Target, a winged helix-turn-helix transcriptional regulator from Kitasatospora purpeofusca: MTRSQAARTNVCGVTAVVAVIDGRWKTSLLWLLESGPQRPAEIRRRLPGLSEKVLTQALREMESDGLVHREVHDVLPLKTVYSLTDFGRRLCDALGPVSDLGHERLDRMTAERAEQAEQAVEAERAAQAGPSVS

Starting binder, a nanobody numbered sequentially along its chain: QVQLQESGGGLVQAGGSLRLSCAVSGSTSRILILDWYRQAPGKQRELVASLFMRSIPSYADSVKGRFTITRDNAKNTVYLQMNSLKPEDTAVYYCHAKTARVSPSGEALDYWGQGTQVTVSS

The predicted pose of the binder on its target:
């Protein structure tokens, strides 16, 4: 079952939306395109580890799902530019509060890891100093 | 409104290190991209390092392995650690922020700092 097929068979609107943004790169692509139209080279520069093949496939799927629009400028050299469709923009707007909540969670996780690392350093220093009489 | 203030530039010998800071203030919740750009005299401004969505770093080929972009969320500050500096790294370095759309009908916005000079002597 493809992601598009899963979206068509679900009765929940949230599940249908999740199906078209599922995968490692599509949410990042949505947010990058929220900042304006992008050429593939510009996208890859900001998303290290994203190969040309994977990018092309992800953009093709997003175009098929109505999230992005592909425009080819026929001046030399030829340029392909991707932008959000009206639906893609509305999806980003709807995901804004979700992104805010996600950032709140990520900030807590970062603070907890830093605290745990600091506690581990202090415990190691105490162990190296030997037993305290206080 | 977003305000950006760079600091940490200066004169350093080749092979040395500097750390640039960019203090970010104002309405920061919609910032998607925080960048460092640089512009050498007579050249076009070029992207040096980028931090996308607070966590995804990327670098120009000319600085990979030498420069590191990081963020301190508690201080709302972005850093550029520059190691193994070369004379060709001499430039004015600019902090840049790009937002998501601020409203359904609005546009994404670009904000620039005033720049900080980095000079690398041989």
């Amino acid at each position: 079952m493809t992601r598009s097929q899963a979206a068509r068979t679900n009765v929940c609107g949230v599940t249908a939306v999740v199906a078209v943004i599922d995968g490692r790169w599509k949410t990042s692509l949505l947010w990058l395109l929220e900042s304006g139209p992008q050429r593939p080279a510009e996208i890859r520069r900001r998303l290290p580890g994203l190969s040309e093949k994977v990018l092309t496939q992800a953009l093709r799927e997003m175009e098929s799902d109505g999230l992005v629009h592909r425009e080819v400028h026929d001046v030399l050299p030829l340029k392909t530019v991707y932008s959000l469709t009206d639906f893609g923009r509305r999806l980003c707007d709807a995901l804004g509060p979700v992104s805010d909540l996600g950032h709140e969670r990520l900030d807590r996780m970062t603070a907890e890891r830093a605290e745990q690392a600091e506690q581990a350093v202090e415990a190691e220093r105490a162990a190296q100093a030997g037993p305290s009489v206080s | 409104q977003v305000q950006l203030q760079e600091s940490g530039g200066g004169l350093v010998q080749a092979g040395g290190s500097l750390r640039l800071s960019c203090a970010v203030s104002g309405s920061t919740s919609r910032i998607l991209i925080l960048d460092w750009y640089r512009q050498a005299p007579g050249k076009q401004r070029e992207l040096v390092a980028s931090l996308f969505m607070r966590s995804i770093p990327s670098y120009a080929d000319s600085v990979k392995g030498r420069f590191t972009i990081t963020r301190d969320n508690a201080k709302n500050t972005v850093y550029l650690q520059m190691n193994s500096l070369k004379p060709e790294d001499t430039a004015v370095y600019y902090c840049h922020a790009k937002t998501a759309r601020v409203s359904p009908s609005g546009e994404a916005l670009d904000y620039w700092g005033q720049g900080t000079q980095v000079t690398v002597s041989s």

The site is mostly helical. Target Trp31, Leu32 and Leu47 offer a hydrophobic patch to the binder's CDR2, while target Glu34 and Ser35 meet CDR3. CDR1 reaches both areas and forms a salt bridge with target Arg46, and CDR2 also extends to target His103 and Asp107. All structures here are computer models, and all effects on binding are predicted from them rather than measured.

Each candidate is built on the incumbent, the best design so far.

## Candidate 1: p.Leu32Phe

Following p.Leu32Phe, the complex is predicted to be far less stable. Binder Leu32, in CDR1, rests against target Trp31 and Glu34. With phenylalanine the binder cannot be placed reliably, perhaps because the rigid ring does not fit where the branched side chain does.

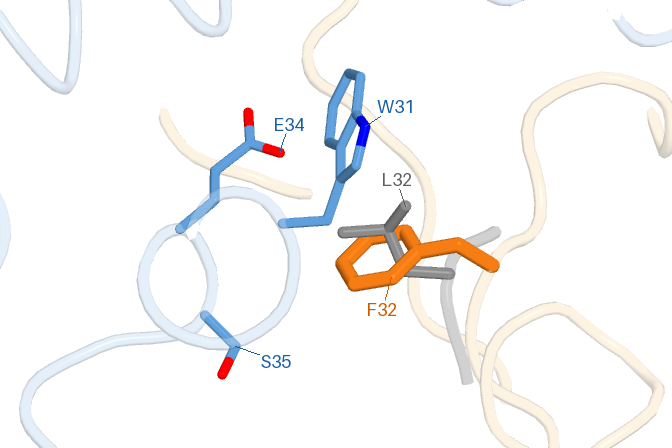
The change p.Leu32Phe, with the old side chain gray, the new one orange, and target Trp31, Glu34 and Ser35 blue. Each close-up shows one of several predicted models, with close polar atoms joined by dashes; a bond that most other predictions lack is treated as absent in the text.

## Candidate 2: p.Asp35Glu

Here p.Asp35Glu keeps predicted binding about steady. Either acid at this CDR1 position pairs with target Arg46, suggesting that charge matters more than length. Elsewhere, binder Leu32 shifts from target Trp31 to Ser35, and binder Ser50 and Arg54 lose their polar links to target Arg46 and Asp107. The incumbent stays.

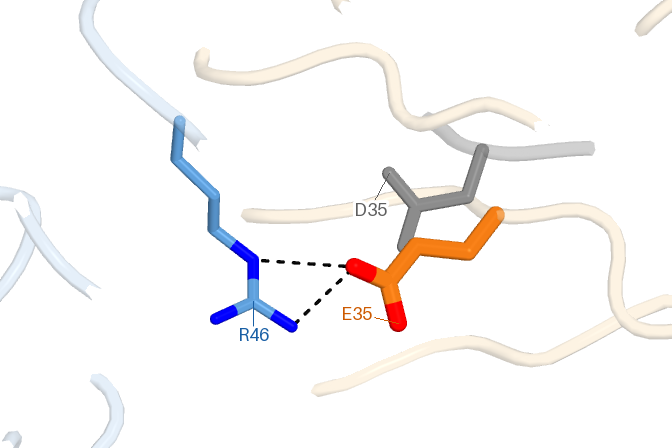
The change p.Asp35Glu with target Arg46.

## Candidate 3: p.Lys98Asn

The change p.Lys98Asn likely makes the nanobody a looser binder than the incumbent. Binder Lys98, in CDR3, lies along target Ser35 and hydrogen-bonds to its backbone. Asparagine can also donate a hydrogen bond but may be too short to reach, although no dependable model shows this.

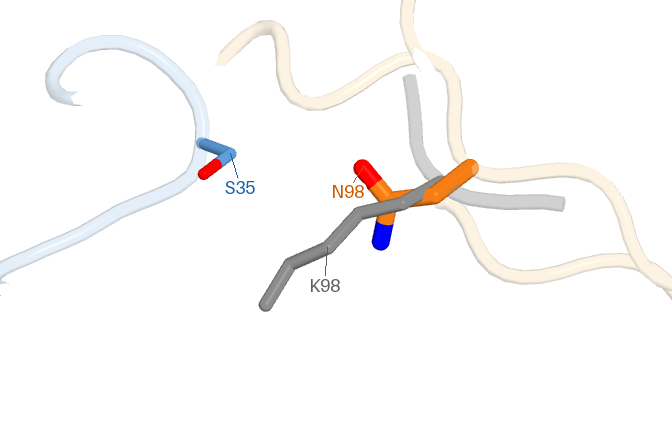
The change p.Lys98Asn with target Ser35.

## Candidate 4: p.Met53Phe, p.Thr99Val, p.Pro104Lys

Judged against the incumbent, p.Met53Phe, p.Thr99Val and p.Pro104Lys together confer greatly diminished predicted binding. Binder Met53, in CDR2, leans on target Trp31, while CDR3 residues Thr99 and Pro104 only graze target Ser35 and Asp93. The candidate's placement is uncertain. Crowding at the tryptophan or a reshaped CDR3 could be responsible, but no change is isolated.

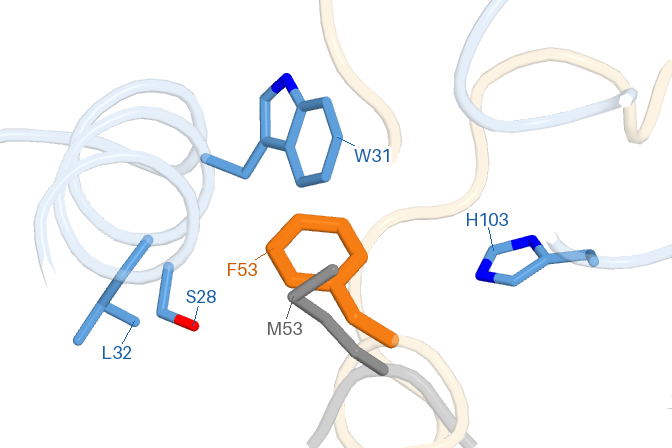
The change p.Met53Phe with target Ser28, Trp31, Leu32 and His103.

## Candidate 5: p.Leu32Val

If the binder takes on p.Leu32Val, its engagement with the target will likely be impaired. Valine is hydrophobic but a carbon shorter than leucine, so it may fall short of target Trp31 and Glu34. The modelled complex is too uncertain to confirm this.

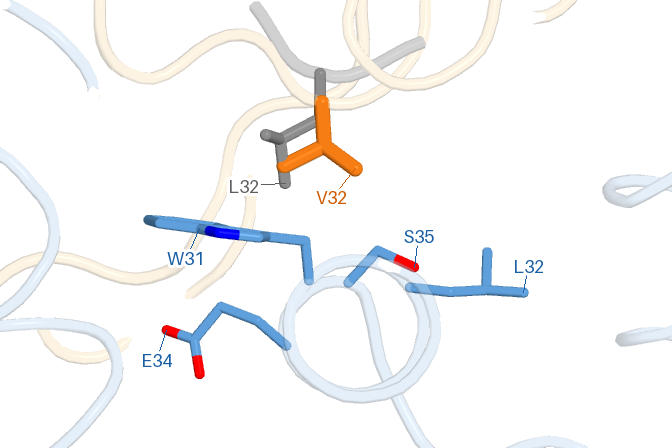
The change p.Leu32Val with target Trp31, Leu32, Glu34 and Ser35.

## Candidate 6: p.Leu32Gly

Following p.Leu32Gly, the modelled complex is much less stable. Glycine leaves no side chain to meet target Trp31 and Glu34 and may loosen CDR1, and no clear binding mode emerges. Taken with phenylalanine and valine, this suggests that leucine's particular size and shape matter.

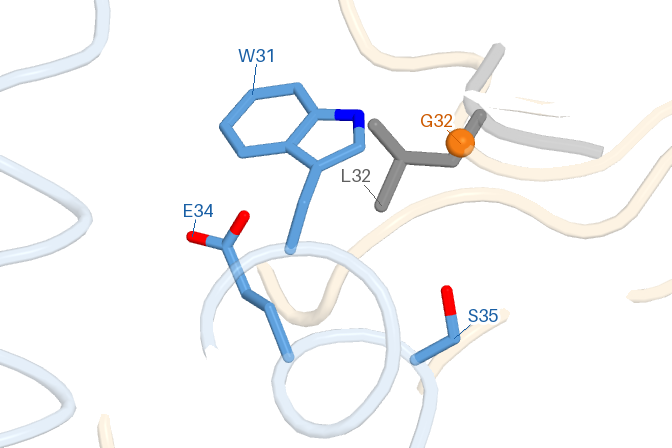
The change p.Leu32Gly with target Trp31, Glu34 and Ser35.

## Candidate 7: p.Leu32Tyr, p.Asp35Glu, p.Ile56Thr

Here p.Leu32Tyr, p.Asp35Glu and p.Ile56Thr sharply lower predicted binding. The original residues meet target Trp31 and Glu34, Arg46, and Leu47, respectively, but the new contacts cannot be read reliably. Since glutamate alone is tolerated and phenylalanine at binder position 32 is not, the tyrosine ring is a plausible but unproven cause.

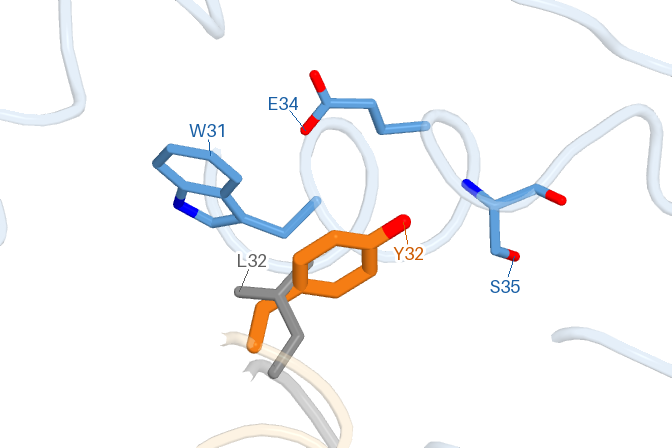
The change p.Leu32Tyr with target Trp31, Glu34 and Ser35.

## Candidate 8: p.Arg30Ser, p.Lys98Asn

Together, p.Arg30Ser and p.Lys98Asn likely make a far looser binder than the incumbent. The lysine that holds target Ser35 is gone again, and the binder's position is unresolved. The drop exceeds that of p.Lys98Asn alone, hinting that binder Arg30 in CDR1 contributes, though its glancing contact with target Glu34 hardly explains how.

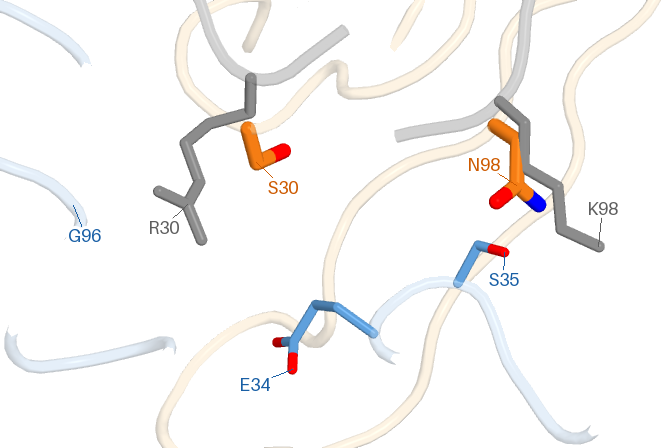
The changes p.Lys98Asn and p.Arg30Ser with target Glu34, Ser35 and Gly96.

## Candidate 9: p.Ser58Glu

Judged against the incumbent, p.Ser58Glu confers much weaker predicted binding. Binder Ser58, in CDR2, hydrogen-bonds to the backbone of target Arg45 and nestles against target Arg46 and Pro48. Glutamate yields no trustworthy arrangement. Despite the nearby arginines, this spot may be too tight for a long, charged side chain.

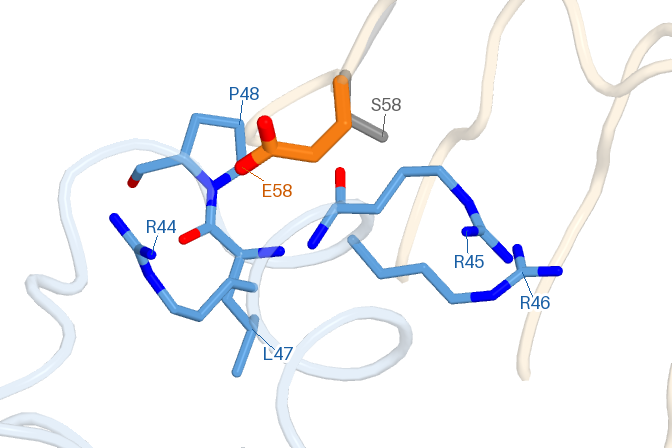
The change p.Ser58Glu, laid onto the incumbent's pose, with target Arg44, Arg45, Arg46, Leu47 and Pro48.

## Candidate 10: p.Ile56Thr

If the binder takes on p.Ile56Thr, its engagement will likely be roughly preserved. Binder Ile56, in CDR2, sits against target Leu47, whereas threonine only brushes target Pro48, and binder Leu32 gains contact with target Ser35. The isoleucine's hydrophobic contact therefore seems dispensable. The starting design remains the incumbent.

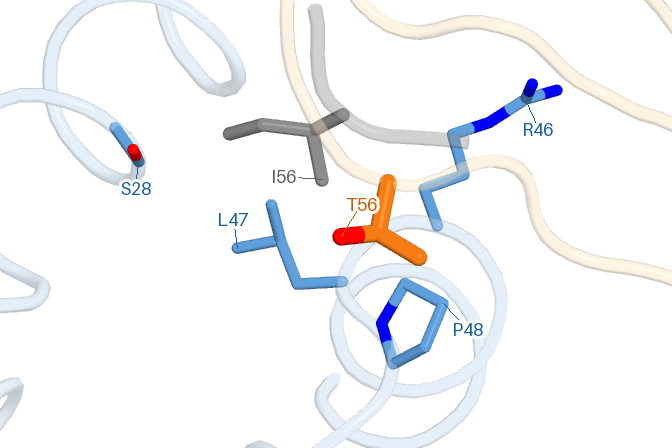
The change p.Ile56Thr with target Ser28, Arg46, Leu47 and Pro48.

## Candidate 11: p.Ser50Gly

Following p.Ser50Gly, the complex is predicted to be more stable. Binder Ser50, in CDR2, hydrogen-bonds to target Arg46, which glycine scarcely reaches. Binder Leu32 gains contact with target Ser35, but binder Arg54 loses its salt bridge to target Asp107, and binder Ser58 lets go of target Arg45 and Arg46. These contacts do not explain the gain, though the arginine may benefit from extra room. The change is carried forward.

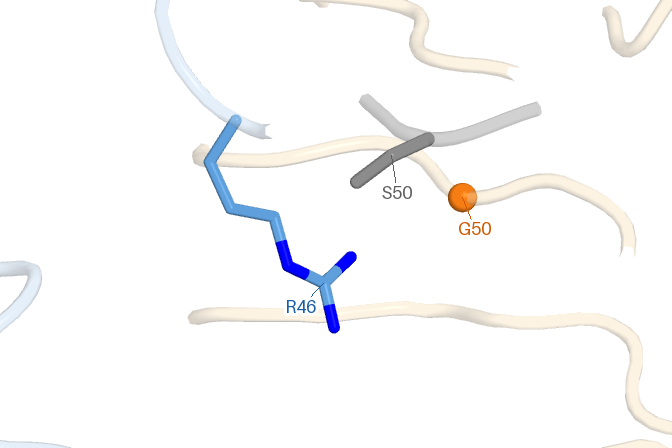
The change p.Ser50Gly with target Arg46.

## Candidate 12: p.Arg30Lys, p.Ser55Asn

Here p.Arg30Lys and p.Ser55Asn raise predicted binding. Neither position, in CDR1 and CDR2 respectively, holds a steady target contact before or after, so the effect may be indirect. Binder Arg54 regains its salt bridge to target Asp107, while binder Arg101 adds one to target Asp93 and a hydrogen bond to the backbone of target Arg89. Both changes are kept, their separate contributions unknown.

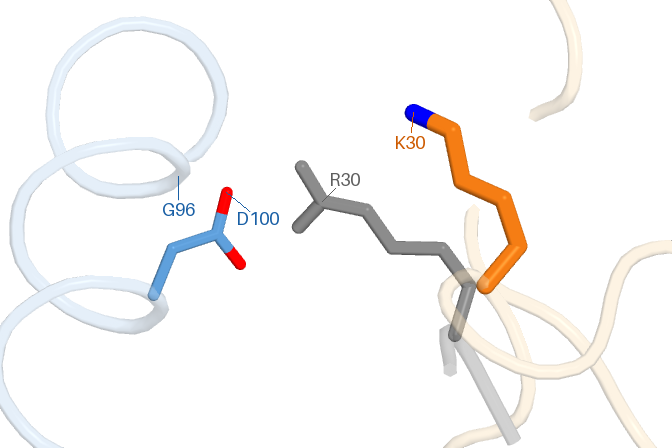
The change p.Arg30Lys with target Gly96 and Asp100.

## Candidate 13: p.Ile33Leu, p.Phe52Leu, p.Val102Ser

Together, p.Ile33Leu, p.Phe52Leu and p.Val102Ser likely make a tighter binder than the incumbent. In CDR1, Leu33 keeps isoleucine's contact with target Arg46 and adds target Ser35. In CDR2, the smaller Leu52 still covers target Ser28, Trp31 and Leu32 but gives up Leu47. CDR3 position 102 has no lasting contact either way.

Elsewhere, binder Met53 and Arg54 gain hydrogen bonds to target His103, and the binder's framework Leu47 meets target Arg46. Binder Leu32 leaves target Trp31, binder Arg54 loses its salt bridge, and binder Arg101 no longer lies against target Glu34. The interface may be resettling around the new leucines, but no single change can be credited. All three are carried forward.

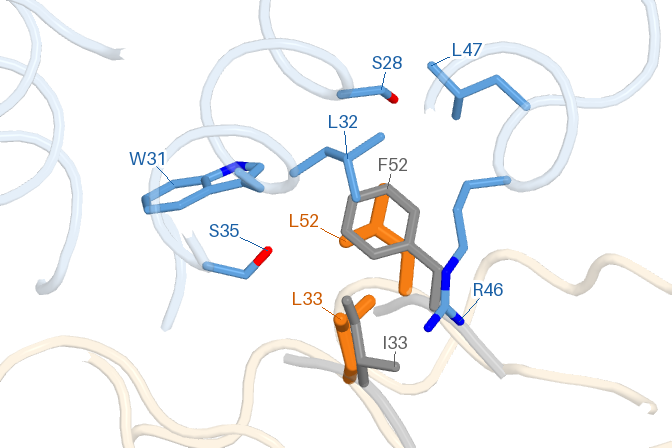
The changes p.Phe52Leu and p.Ile33Leu with target Ser28, Trp31, Leu32, Ser35, Arg46 and Leu47.

## Candidate 14: p.Pro57Ile

Judged against the incumbent, p.Pro57Ile confers improved predicted binding. Both residues only skim target Pro48, so direct contact does not account for it. Removing proline's backbone constraint may let CDR2 adjust: binder Arg54 trades its hydrogen bond to target His103 for the salt bridge to target Asp107, while binder Leu52 and Ala100 part from target Ser28 and Glu34. This candidate becomes the incumbent.

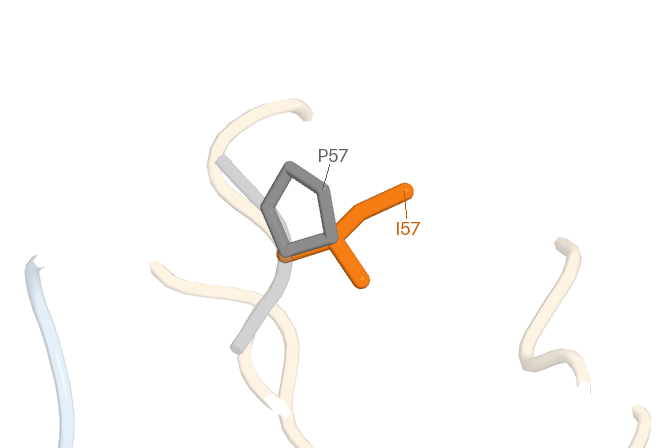
The change p.Pro57Ile, with no target residue close enough to draw.

## Candidate 15: p.Ile56Trp, p.Arg101Leu

If the binder takes on p.Ile56Trp and p.Arg101Leu, its engagement will likely be severely impaired. Binder Arg101, in CDR3, forms salt bridges with target Glu34 and Asp93, despite the like charge of target Arg89 nearby, and leucine cannot replace them. Tryptophan might also crowd target Ser28, Arg46 and Leu47, which binder Ile56 touches only lightly. No reliable model emerges, and either change could be responsible. Neither is kept.

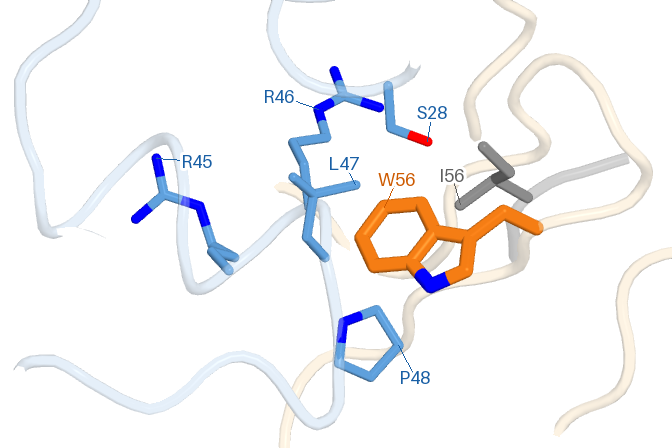
The change p.Ile56Trp, laid onto the incumbent's pose, with target Ser28, Arg45, Arg46, Leu47 and Pro48.

## The resulting design

Candidate 14 is the best overall and is predicted to bind far better than the start. It carries p.Arg30Lys, p.Ile33Leu, p.Ser50Gly, p.Phe52Leu, p.Ser55Asn, p.Pro57Ile and p.Val102Ser.

Its sequence: QVQLQESGGGLVQAGGSLRLSCAVSGSTSKILLLDWYRQAPGKQRELVAGLLMRNIISYADSVKGRFTITRDNAKNTVYLQMNSLKPEDTAVYYCHAKTARSSPSGEALDYWGQGTQVTVSS

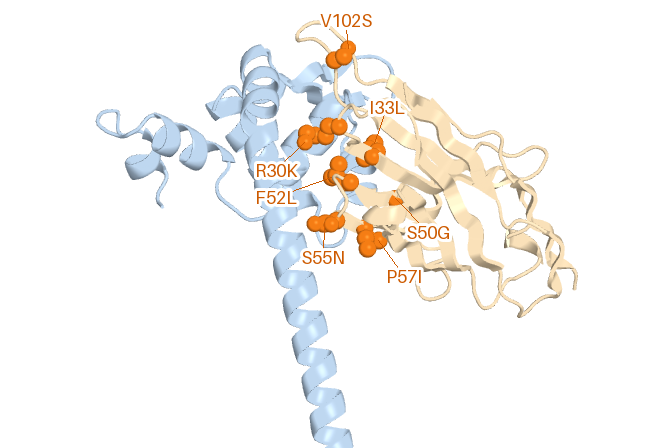
The whole final complex, with the target pale blue, the binder pale orange and side chains that differ from the start as orange spheres.

Its confidently modelled interface also shows binder Lys30 pairing with target Asp100, and the backbone of binder Pro104 and Gly106 hydrogen-bonding to target Arg89.

The predictions favor medium-sized hydrophobic side chains at the center: binder Leu32 against target Glu34 and Ser35, binder Leu33 against target Ser35 and Arg46, and binder Leu52 and Met53 against target Trp31. Around target Arg46, they favor an acid at binder position 35, glycine at 50 and a small residue such as serine at 58. Long, basic side chains complete the interface, with binder Arg54 reaching target Asp107, binder Lys98 the backbone of target Ser35, and binder Arg101 target Glu34 and Asp93.

They argue against aromatic or smaller residues at binder position 32, glutamate at 58 and asparagine at 98. Aromatics at 53 or 56, and loss of positive charge at 30 or 101, also deserve caution, though these are seen only alongside other changes.